The target was a ferritin-like domain-containing protein from Chloroflexota: MRWNISALKFMYNMERFATQIYLTQRRVFDEEWILKKLNAAAENEQEHVNVLRKRILELQGNRSHIGFLFQTAARLLGTIAGIFGKEFVLKVDVFVENRAIKDYGAFLNRVKFDEDTVNLIDRIIADEVFHKETWKSSLEELTGQEEK

The starting antibody Fv, numbered sequentially along each chain, was: VH: QVQLQQSDAELVKPGASVKISCKASGYIFSGREMHWVKQKPEQGLEWIGYIIMGDGDTKYNEKFKGKATLTADKSSSTAYMQLNSLTSEDSAVYFCKMGIPAYWGQGTTLTVSS VL: DIVMTQSQKFMSTSLGNRVSVTCKASQNIKDDLAWFQQKPGQSPKTLIYSASDRYSGVPDRFTGSGSGTDFTLTINNVQSEDLAEYFCQQYRKLPFTFGGGTKLEIK

Predicted complex (target, then binder):
Amino acid sequence: MRWNISALKFMYNMERFATQIYLTQRRVFDEEWILKKLNAAAENEQEHVNVLRKRILELQGNRSHIGFLFQTAARLLGTIAGIFGKEFVLKVDVFVENRAIKDYGAFLNRVKFDEDTVNLIDRIIADEVFHKETWKSSLEELTGQEEK
Amino acid sequence: QVQLQQSDAELVKPGASVKISCKASGYIFSGREMHWVKQKPEQGLEWIGYIIMGDGDTKYNEKFKGKATLTADKSSSTAYMQLNSLTSEDSAVYFCKMGIPAYWGQGTTLTVSS
Amino acid sequence: DIVMTQSQKFMSTSLGNRVSVTCKASQNIKDDLAWFQQKPGQSPKTLIYSASDRYSGVPDRFTGSGSGTDFTLTINNVQSEDLAEYFCQQYRKLPFTFGGGTKLEIK
């Protein structure tokens, strides 16, 4: 039981990290179509934060105390990535999403969860795959914009 | 996991219209694309178009402009495809699917018969 | 429109064998390719996205490879439940297009 709570807390903090990094990245872009996608992604990741917090509480867990460290790290990464330009920022987004997909999938394989938690994690992974493909597509459009 | 439930099979006459529904269960991300695909027996798949569930923006395959009209009701997480001026060439199984990763509905069989 | 060609319409194999299903794009689609499995009487199921990324829950005996215009789905150690039709789809440019499908038969 403690491993299922620990996995959910890790996911909770990763989703807080993702939310903050997308919010921070909005100041790097002028393109309205990218800003719209960043806003939508940040809202979706915040929804994941909320449902994970609720599930942790339902399973007798408490909130993670280190969430502010994840948010601080996200602000630093977003700021540093912005110095390297728009293309690098989107590459960071692909990396972050790909890491989440792999880590969350590993939790499903190695940790025993009840059926409701498995369904919750599966839906979150599906959203992260969508975000990954969105950032890949956005990177292509940004780097090849005059060719399209 | 997201489940997509489509409306029941339809048997209709040439010249009629039909509206096929696709309801998503659970969470639905408002930026998600709901795609529609046509499959004729013993033939390949054709992409019809998509709609963005949250704002209703659409993209159509040129081949289906005027034939298909995509709409969505975000409050009920339901997408709709209306097919007009039906002919026997429109007899097929129609699927809704989320984008990548693709989650597919069970399919709706449309039979256009005189 | 980008034409997706699956040159083999039918393939026949035995349990435990290795089979490769090919898909060719008429234009460079980089890695914007998905593979779907459709079992008889069922709706399609996603196996692979981004040419080589296996979706969660898909057995690791399914592997995707290739980029640009030439793509392959490889099924190792074929099982009886792999009886299905396999489709590729490009999602790089509108309109999105599918390959004609390859039906896999088990002897």
């Amino acid at each position: 039981m403690r491993w299922n709570i620990s996995a959910l807390k890790f996911m909770y903090n990763m989703e807080r990290f993702a939310t903050q990094i997308y919010l921070t990245q909005r100041r790097v872009f002028d393109e309205e179509w990218i800003l719209k996608k960043l806003n939508a992604a940040a809202e979706n990741e915040q929804e994941h934060v909320n449902v994970l917090r609720k599930r942790i509480l339902e399973l007798q867990g408490n909130r993670s105390h280190i969430g502010f460290l994840f948010q601080t790290a996200a602000r630093l990464l977003g700021t540093i990535a912005g110095i390297f330009g728009k293309e690098f920022v989107l590459k960071v987004d692909v990396f972050v999403e790909n890491r989440a997909i792999k880590d969350y999938g590993a939790f499903l394989n190695r940790v025993k969860f009840d059926e409701d938690t498995v369904n919750l994690i599966d839906r979150i992974i599906a959203d992260e795959v969508f975000h990954k493909e969105t950032w890949k597509s956005s990177l292509e459009e940004l780097t090849g914009q005059e060719e399209k | 996991q997201v489940q997509l439930q489509q409306s029941d099979a339809e048997l209709v006459k040439p010249g009629a219209s039909v509206k096929i529904s696709c309801k998503a269960s659970g969470y639905i991300f408002s930026g998600r694309e709901m795609h529609w695909v046509k499959q004729k027996p013993e033939q390949g798949l054709e992409w019809i178009g998509y709609i963005i569930m949250g704002d209703g923006d659409t993209k159509y395959n040129e081949k289906f402009k005027g034939k298909a009209t995509l709409t969505a009701d975000k409050s009920s997480s339901t997408a709709y495809m209306q097919l007009n001026s039906l002919t026997s060439e429109d007899s097929a199984v129609y699927f809704c699917k989320m984008g990548i990763p693709a989650y597919w509905g069970q399919g709706t069989t449309l039979t256009v018969s005189s | 429109d980008i034409v997706m060609t699956q040159s083999q319409k039918f393939m026949s194999t035995s349990l435990g064998n290795r089979v490769s299903v090919t898909c060719k794009a008429s234009q460079n689609i980089k890695d914007d390719l998905a593979w779907f499995q459709q079992k008889p009487g069922q709706s399609p199921k996603t196996l692979i996205y981004s040419a080589s990324d296996r979706y969660s829950g898909v057995p690791d005996r399914f592997t995707g490879s290739g980029s640009g215009t030439d793509f392959t789905l490889t099924i190792n150690n074929v099982q009886s439940e792999d009886l299905a039709e396999y489709f590729c789809q490009q999602y790089r440019k509108l309109p999105f297009t599918f390959g004609g499908g390859t039906k896999l038969e088990i002897k």

All structures and binding effects described here were predicted computationally, and none is an experimental finding.

The first mutant carried heavy Y27W/G99S. In CDR-H1, Tyr27 had rested on target Glu47 and Arg123, while Gly99 in CDR-H3 had no stable contact. The mutant was predicted to outperform the starting design and became the baseline. Trp27 additionally reached target His48 and Val51, and Ser99 met target Phe130, so either mutation may have helped by burying more surface.

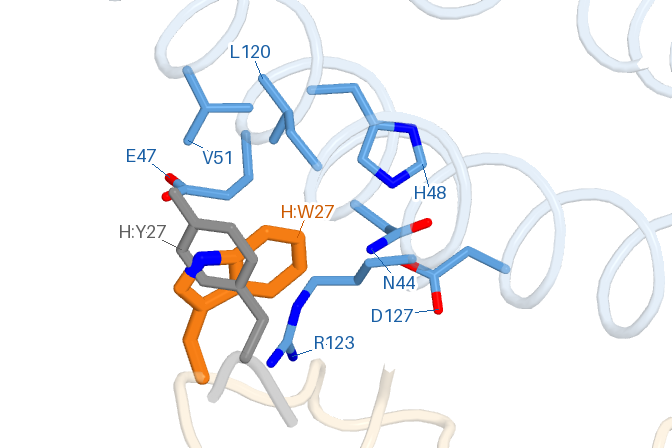
Heavy Y27W is shown by target Glu47, His48, Val51 and Arg123, with the old side chain gray, the new one orange and target residues blue. Each close-up shows one of several predicted models, with close polar atoms joined by dashes; the text follows the consensus of the predictions, so the two can differ.

Heavy W27Y/F29Y reversed the tryptophan mutation and added a hydroxyl to Phe29, which lay against target Asn44, Asp127, Phe130 and His131. The pair seemed to diminish predicted affinity and was dropped. Tyr27 retained only target Glu47, and Tyr29 traded target Asp127 for Ala40. Reduced packing or a poorly accommodated hydroxyl could have been responsible.

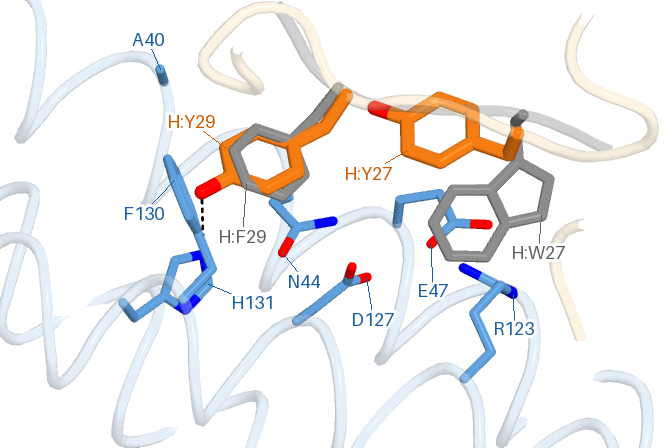
Heavy W27Y/F29Y is shown with target Ala40, Asn44, Glu47, Phe130 and His131.

Heavy G26R/F29S replaced the same phenylalanine, together with a glycine that grazed target Arg123. This was likely a major setback for predicted binding, and no reliable pose emerged. Serine could hardly fill the space of a ring, and the new arginine may have been repelled by target Arg123.

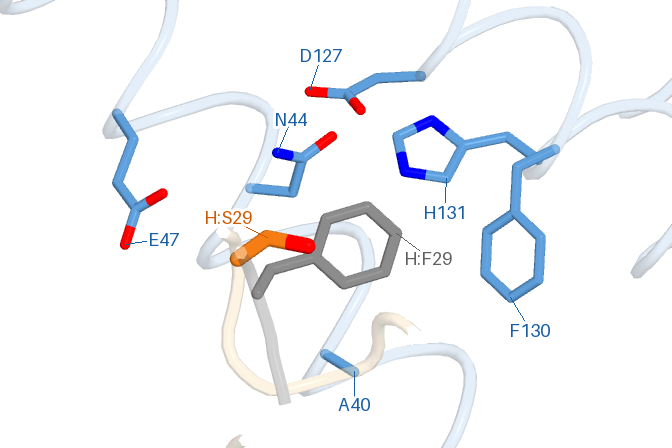
Heavy F29S is shown with target Asn44, Asp127, Phe130 and His131.

Heavy D57Y was combined with light S50T. Heavy Asp57 only brushed target Lys36, whereas light Ser50 in CDR-L2 hydrogen-bonded to target Glu133 and Lys136. Introducing them sharply decreased modelled affinity. The pose was too uncertain to interpret, although threonine's extra methyl group might have disturbed those bonds.

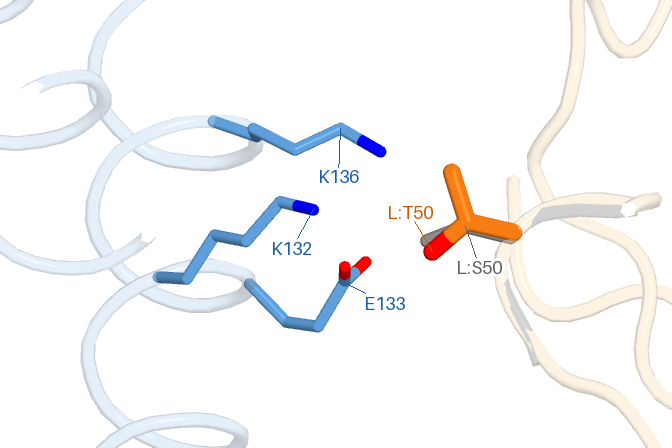
Light S50T is overlaid on the baseline pose near target Glu133 and Lys136.

Heavy I100A and light Y55T shortened an isoleucine that contacted target Glu133 and a tyrosine that skimmed target Asp122 and Ala126. This mutant was predicted to underperform the baseline by far. It could not be placed with confidence, perhaps because the smaller side chains left the loops less well supported.

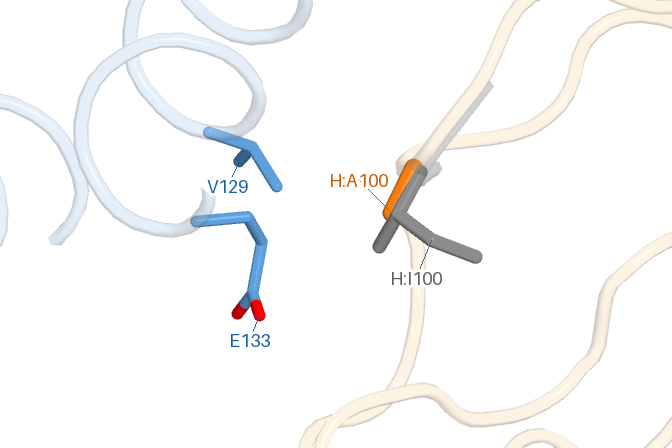
Heavy I100A is shown with target Val129 and Glu133.

Heavy R32V and light Y49H altered an arginine lying on target Phe130 and a framework tyrosine lying on target Val129. Together they seemed to weaken computed binding severely, and the baseline stood. No dependable pose was obtained, but the smaller, more polar histidine may have covered the valine poorly.

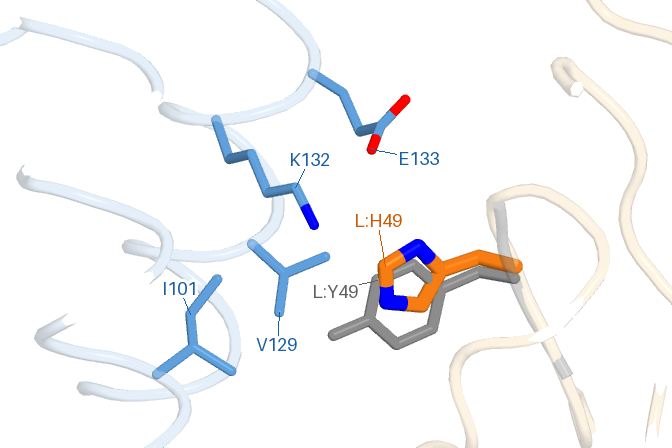
Light Y49H is overlaid on the baseline pose near target Val129 and Glu133.

Heavy W27Y/R32M/P101F changed Trp27 and Arg32 again, along with CDR-H3 Pro101, which touched target Ala126 and Val129. The combination was a predicted improvement and became the baseline. The pose shifted: Phe101 spread across target Val129, Phe130 and Glu133, Tyr27 met target Val51 and Leu120, and Met32 made no steady contact. Heavy Phe29 moved from target Phe130 and His131 toward Glu47 and His48. An aromatic ring plausibly suited the Val129 and Phe130 patch, but no single mutation could be credited.

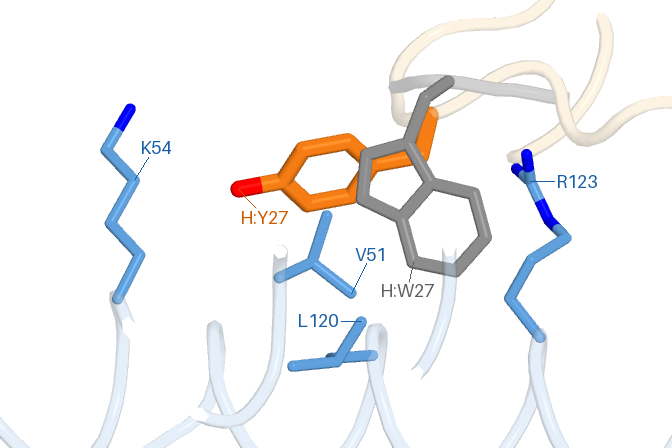
Heavy W27Y is shown by target Val51, Leu120 and Arg123, with the previous binder overlaid on the new pose.

Heavy I28L/F101S removed that new ring and exchanged an isoleucine at the edge of target Arg123. These mutations left predicted affinity essentially unchanged and were not retained. Leu28 stayed peripheral and Ser101 merely grazed target Ala126, while heavy Tyr27 took over target Glu47 and His48 from heavy Phe29. Phe101 thus appeared dispensable, possibly because CDR-H1 rearranged to compensate.

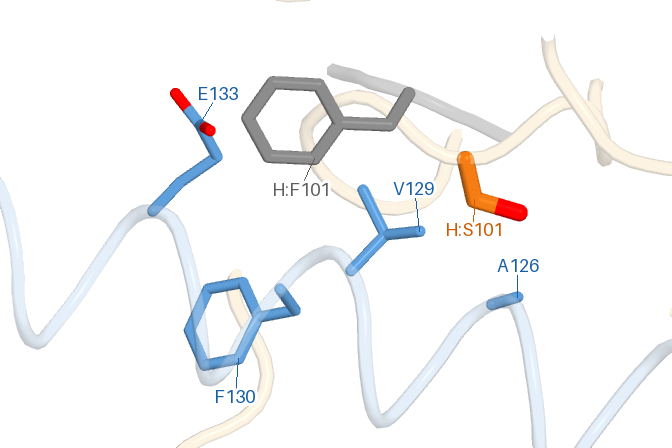
Heavy F101S is shown with target Ala126, Val129, Phe130 and Glu133.

Heavy F29L was paired with light Y91F. Heavy Phe29 now contacted target Glu47, His48, Val51, Arg123 and Asp127, and light Tyr91 in CDR-L3 hydrogen-bonded to target Glu133. The mutant fell far short of the baseline in predicted binding and gave no trustworthy pose. Loss of either the heavy-chain ring or the light-chain hydroxyl could have accounted for this.

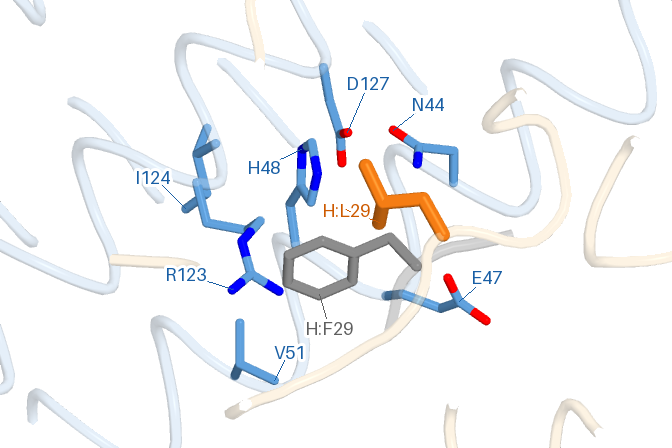
Heavy F29L is overlaid on the baseline pose among target Glu47, His48, Val51, Arg123 and Asp127.

Heavy F29I and light S50H replaced the same ring and the serine bonded to target Lys136. They appeared to reduce modelled affinity greatly and were discarded. Light His50 hydrogen-bonded to both target Glu133 and Lys136, but heavy Ile29 touched only target Asn44. The branched side chain was probably a poor substitute for a flat ring, although histidine may also have contributed.

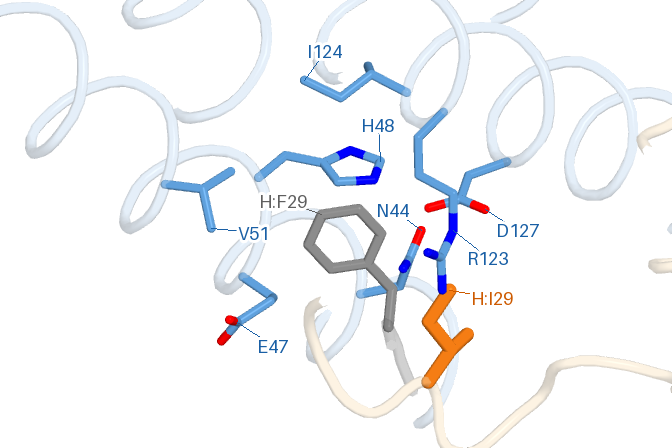
Heavy F29I is shown with target Asn44, Glu47, His48 and Asp127.

Heavy S30G/I100V trimmed two side chains. Ser30 had touched target Glu43 and hydrogen-bonded to Asn44 and Glu47, whereas Ile100 no longer had a stable contact. The pair was likely a gain in predicted affinity and was adopted as the baseline. Neither new residue engaged the target steadily. However, heavy Tyr27 gained packing on target Glu47 and a hydrogen bond to His48, and heavy Phe29 returned to target Phe130 and His131. Glycine's flexibility may have let the loop reseat both rings, though its effect was not isolated.

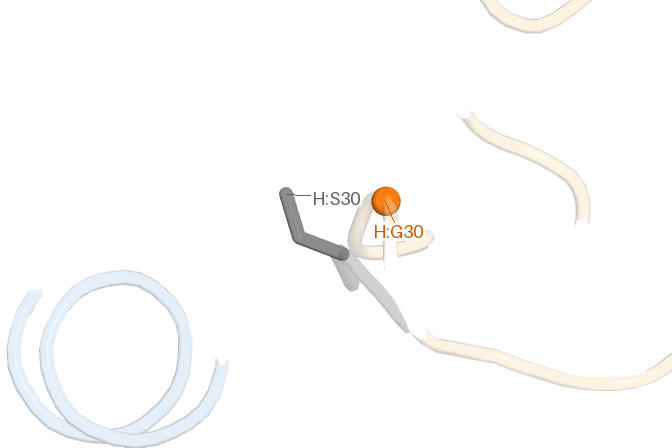
Heavy S30G is shown with the previous binder overlaid on the new pose and no target residue near enough to draw.

Heavy I28V and light D53T changed the isoleucine bordering target Arg123 and an aspartate that formed a salt bridge with target Lys132 while lying near Glu133. Introducing them lowered computed affinity, so the baseline was kept. In an altered pose, heavy Val28 only brushed target Val51, and light Thr53 target Leu108. The salt bridge may have been worth more than relief from the neighbouring negative charge.

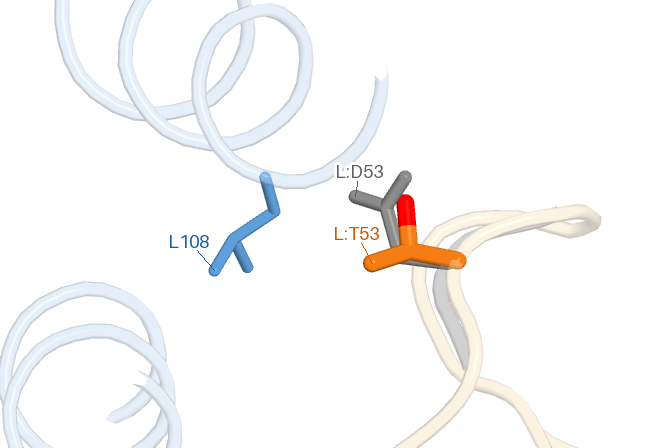
Light D53T is shown near target Leu108, with the previous binder overlaid on the new pose.

Heavy S99K/F101W enlarged two CDR-H3 residues that both rested on target Phe130. The mutant was predicted to bind much less well than the baseline. Its pose was unreliable, but crowding or a buried lysine charge would be a plausible cause.

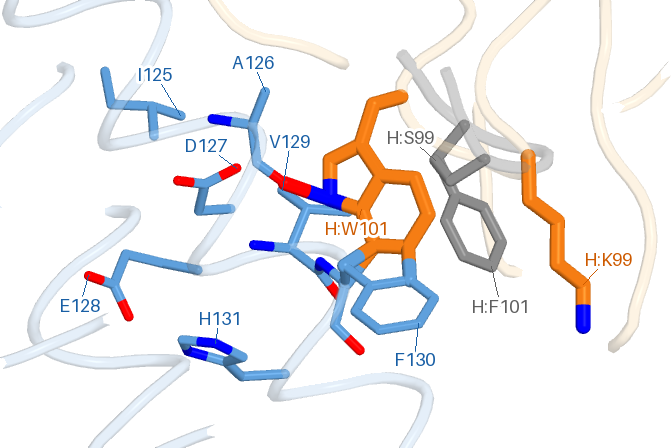
Heavy S99K/F101W is shown with target Ala126, Asp127, Val129 and Phe130.

Heavy Y27K/F101N replaced Phe101 and a tyrosine that lay against target Glu47, His48 and Arg123 and hydrogen-bonded to His48 and Asp127. The pair seemed to cut predicted affinity steeply, leaving no credible pose. Since serine had been tolerated at position 101 in an earlier baseline, losing the tyrosine was the likelier cause.

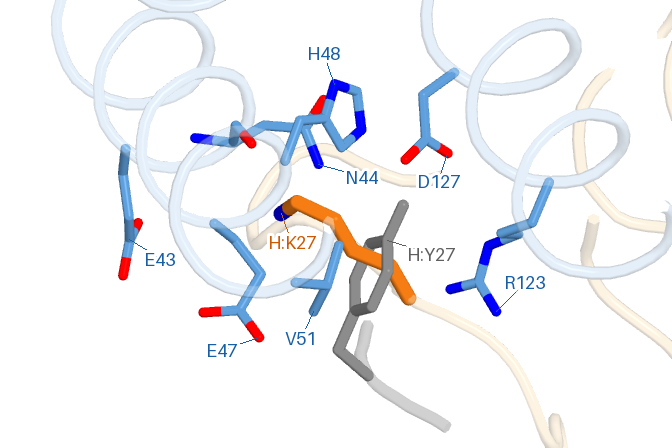
Heavy Y27K is overlaid on the baseline pose near target Glu47, His48, Arg123 and Asp127.

Heavy G30A/Y103G changed the non-contacting Gly30 and a CDR-H3 tyrosine that covered target Asp122 and Ala126 and hydrogen-bonded to the Asp122 backbone. This was a predicted setback and was not kept. Ala30 restored contacts with target Glu43, Asn44 and Glu47, but Gly103 made none. Losing the tyrosine, stiffening CDR-H1, or both may have been costly.

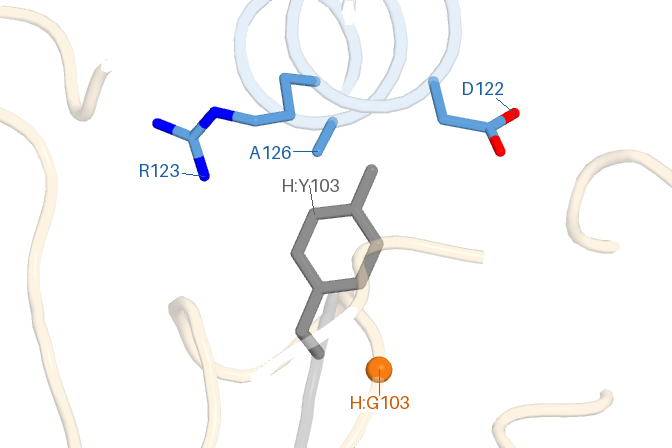
Heavy Y103G is shown with target Asp122, Arg123 and Ala126.

The best design overall carried heavy S30G/R32M/G99S/I100V/P101F with the original light chain. It had a confidently modelled interface and was predicted to bind far better than the starting design: VH: QVQLQQSDAELVKPGASVKISCKASGYIFGGMEMHWVKQKPEQGLEWIGYIIMGDGDTKYNEKFKGKATLTADKSSSTAYMQLNSLTSEDSAVYFCKMSVFAYWGQGTTLTVSS VL: DIVMTQSQKFMSTSLGNRVSVTCKASQNIKDDLAWFQQKPGQSPKTLIYSASDRYSGVPDRFTGSGSGTDFTLTINNVQSEDLAEYFCQQYRKLPFTFGGGTKLEIK

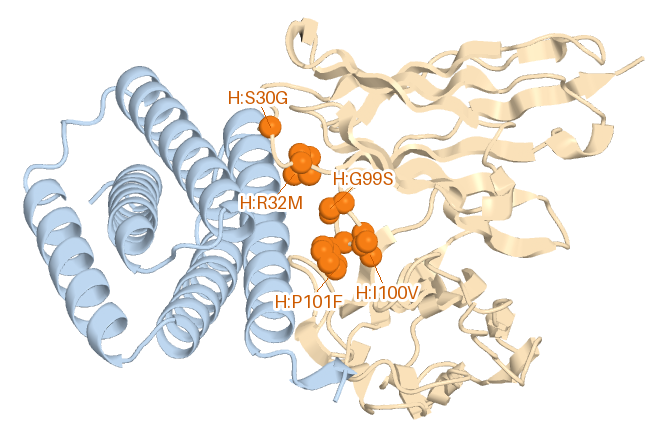
The final complex is shown with the target pale blue, the binder pale orange and the mutated side chains as orange spheres.

Taken together, the predictions favored heavy-chain aromatic rings laid against the target's helices: tyrosine or tryptophan at position 27 by target Glu47, His48 and Arg123, phenylalanine at 29 by target Phe130 and His131, and tyrosine at 103 over target Ala126. Small residues suited heavy positions 30 and 99, while 101 accepted phenylalanine or serine. On the light chain, they favored keeping Tyr49 on target Val129, the hydroxyls of Ser50 and Tyr91 toward target Lys136 and Glu133, and the salt bridge from Asp53 to target Lys132. Light Asp31 paired with target Lys136, and light Lys30 and Arg92 with target Glu140, although these were never varied. The predictions argued against replacing heavy Phe29, placing lysine at heavy 27 or 99, and enlarging light Ser50, with the caveat that each was tested only alongside another mutation.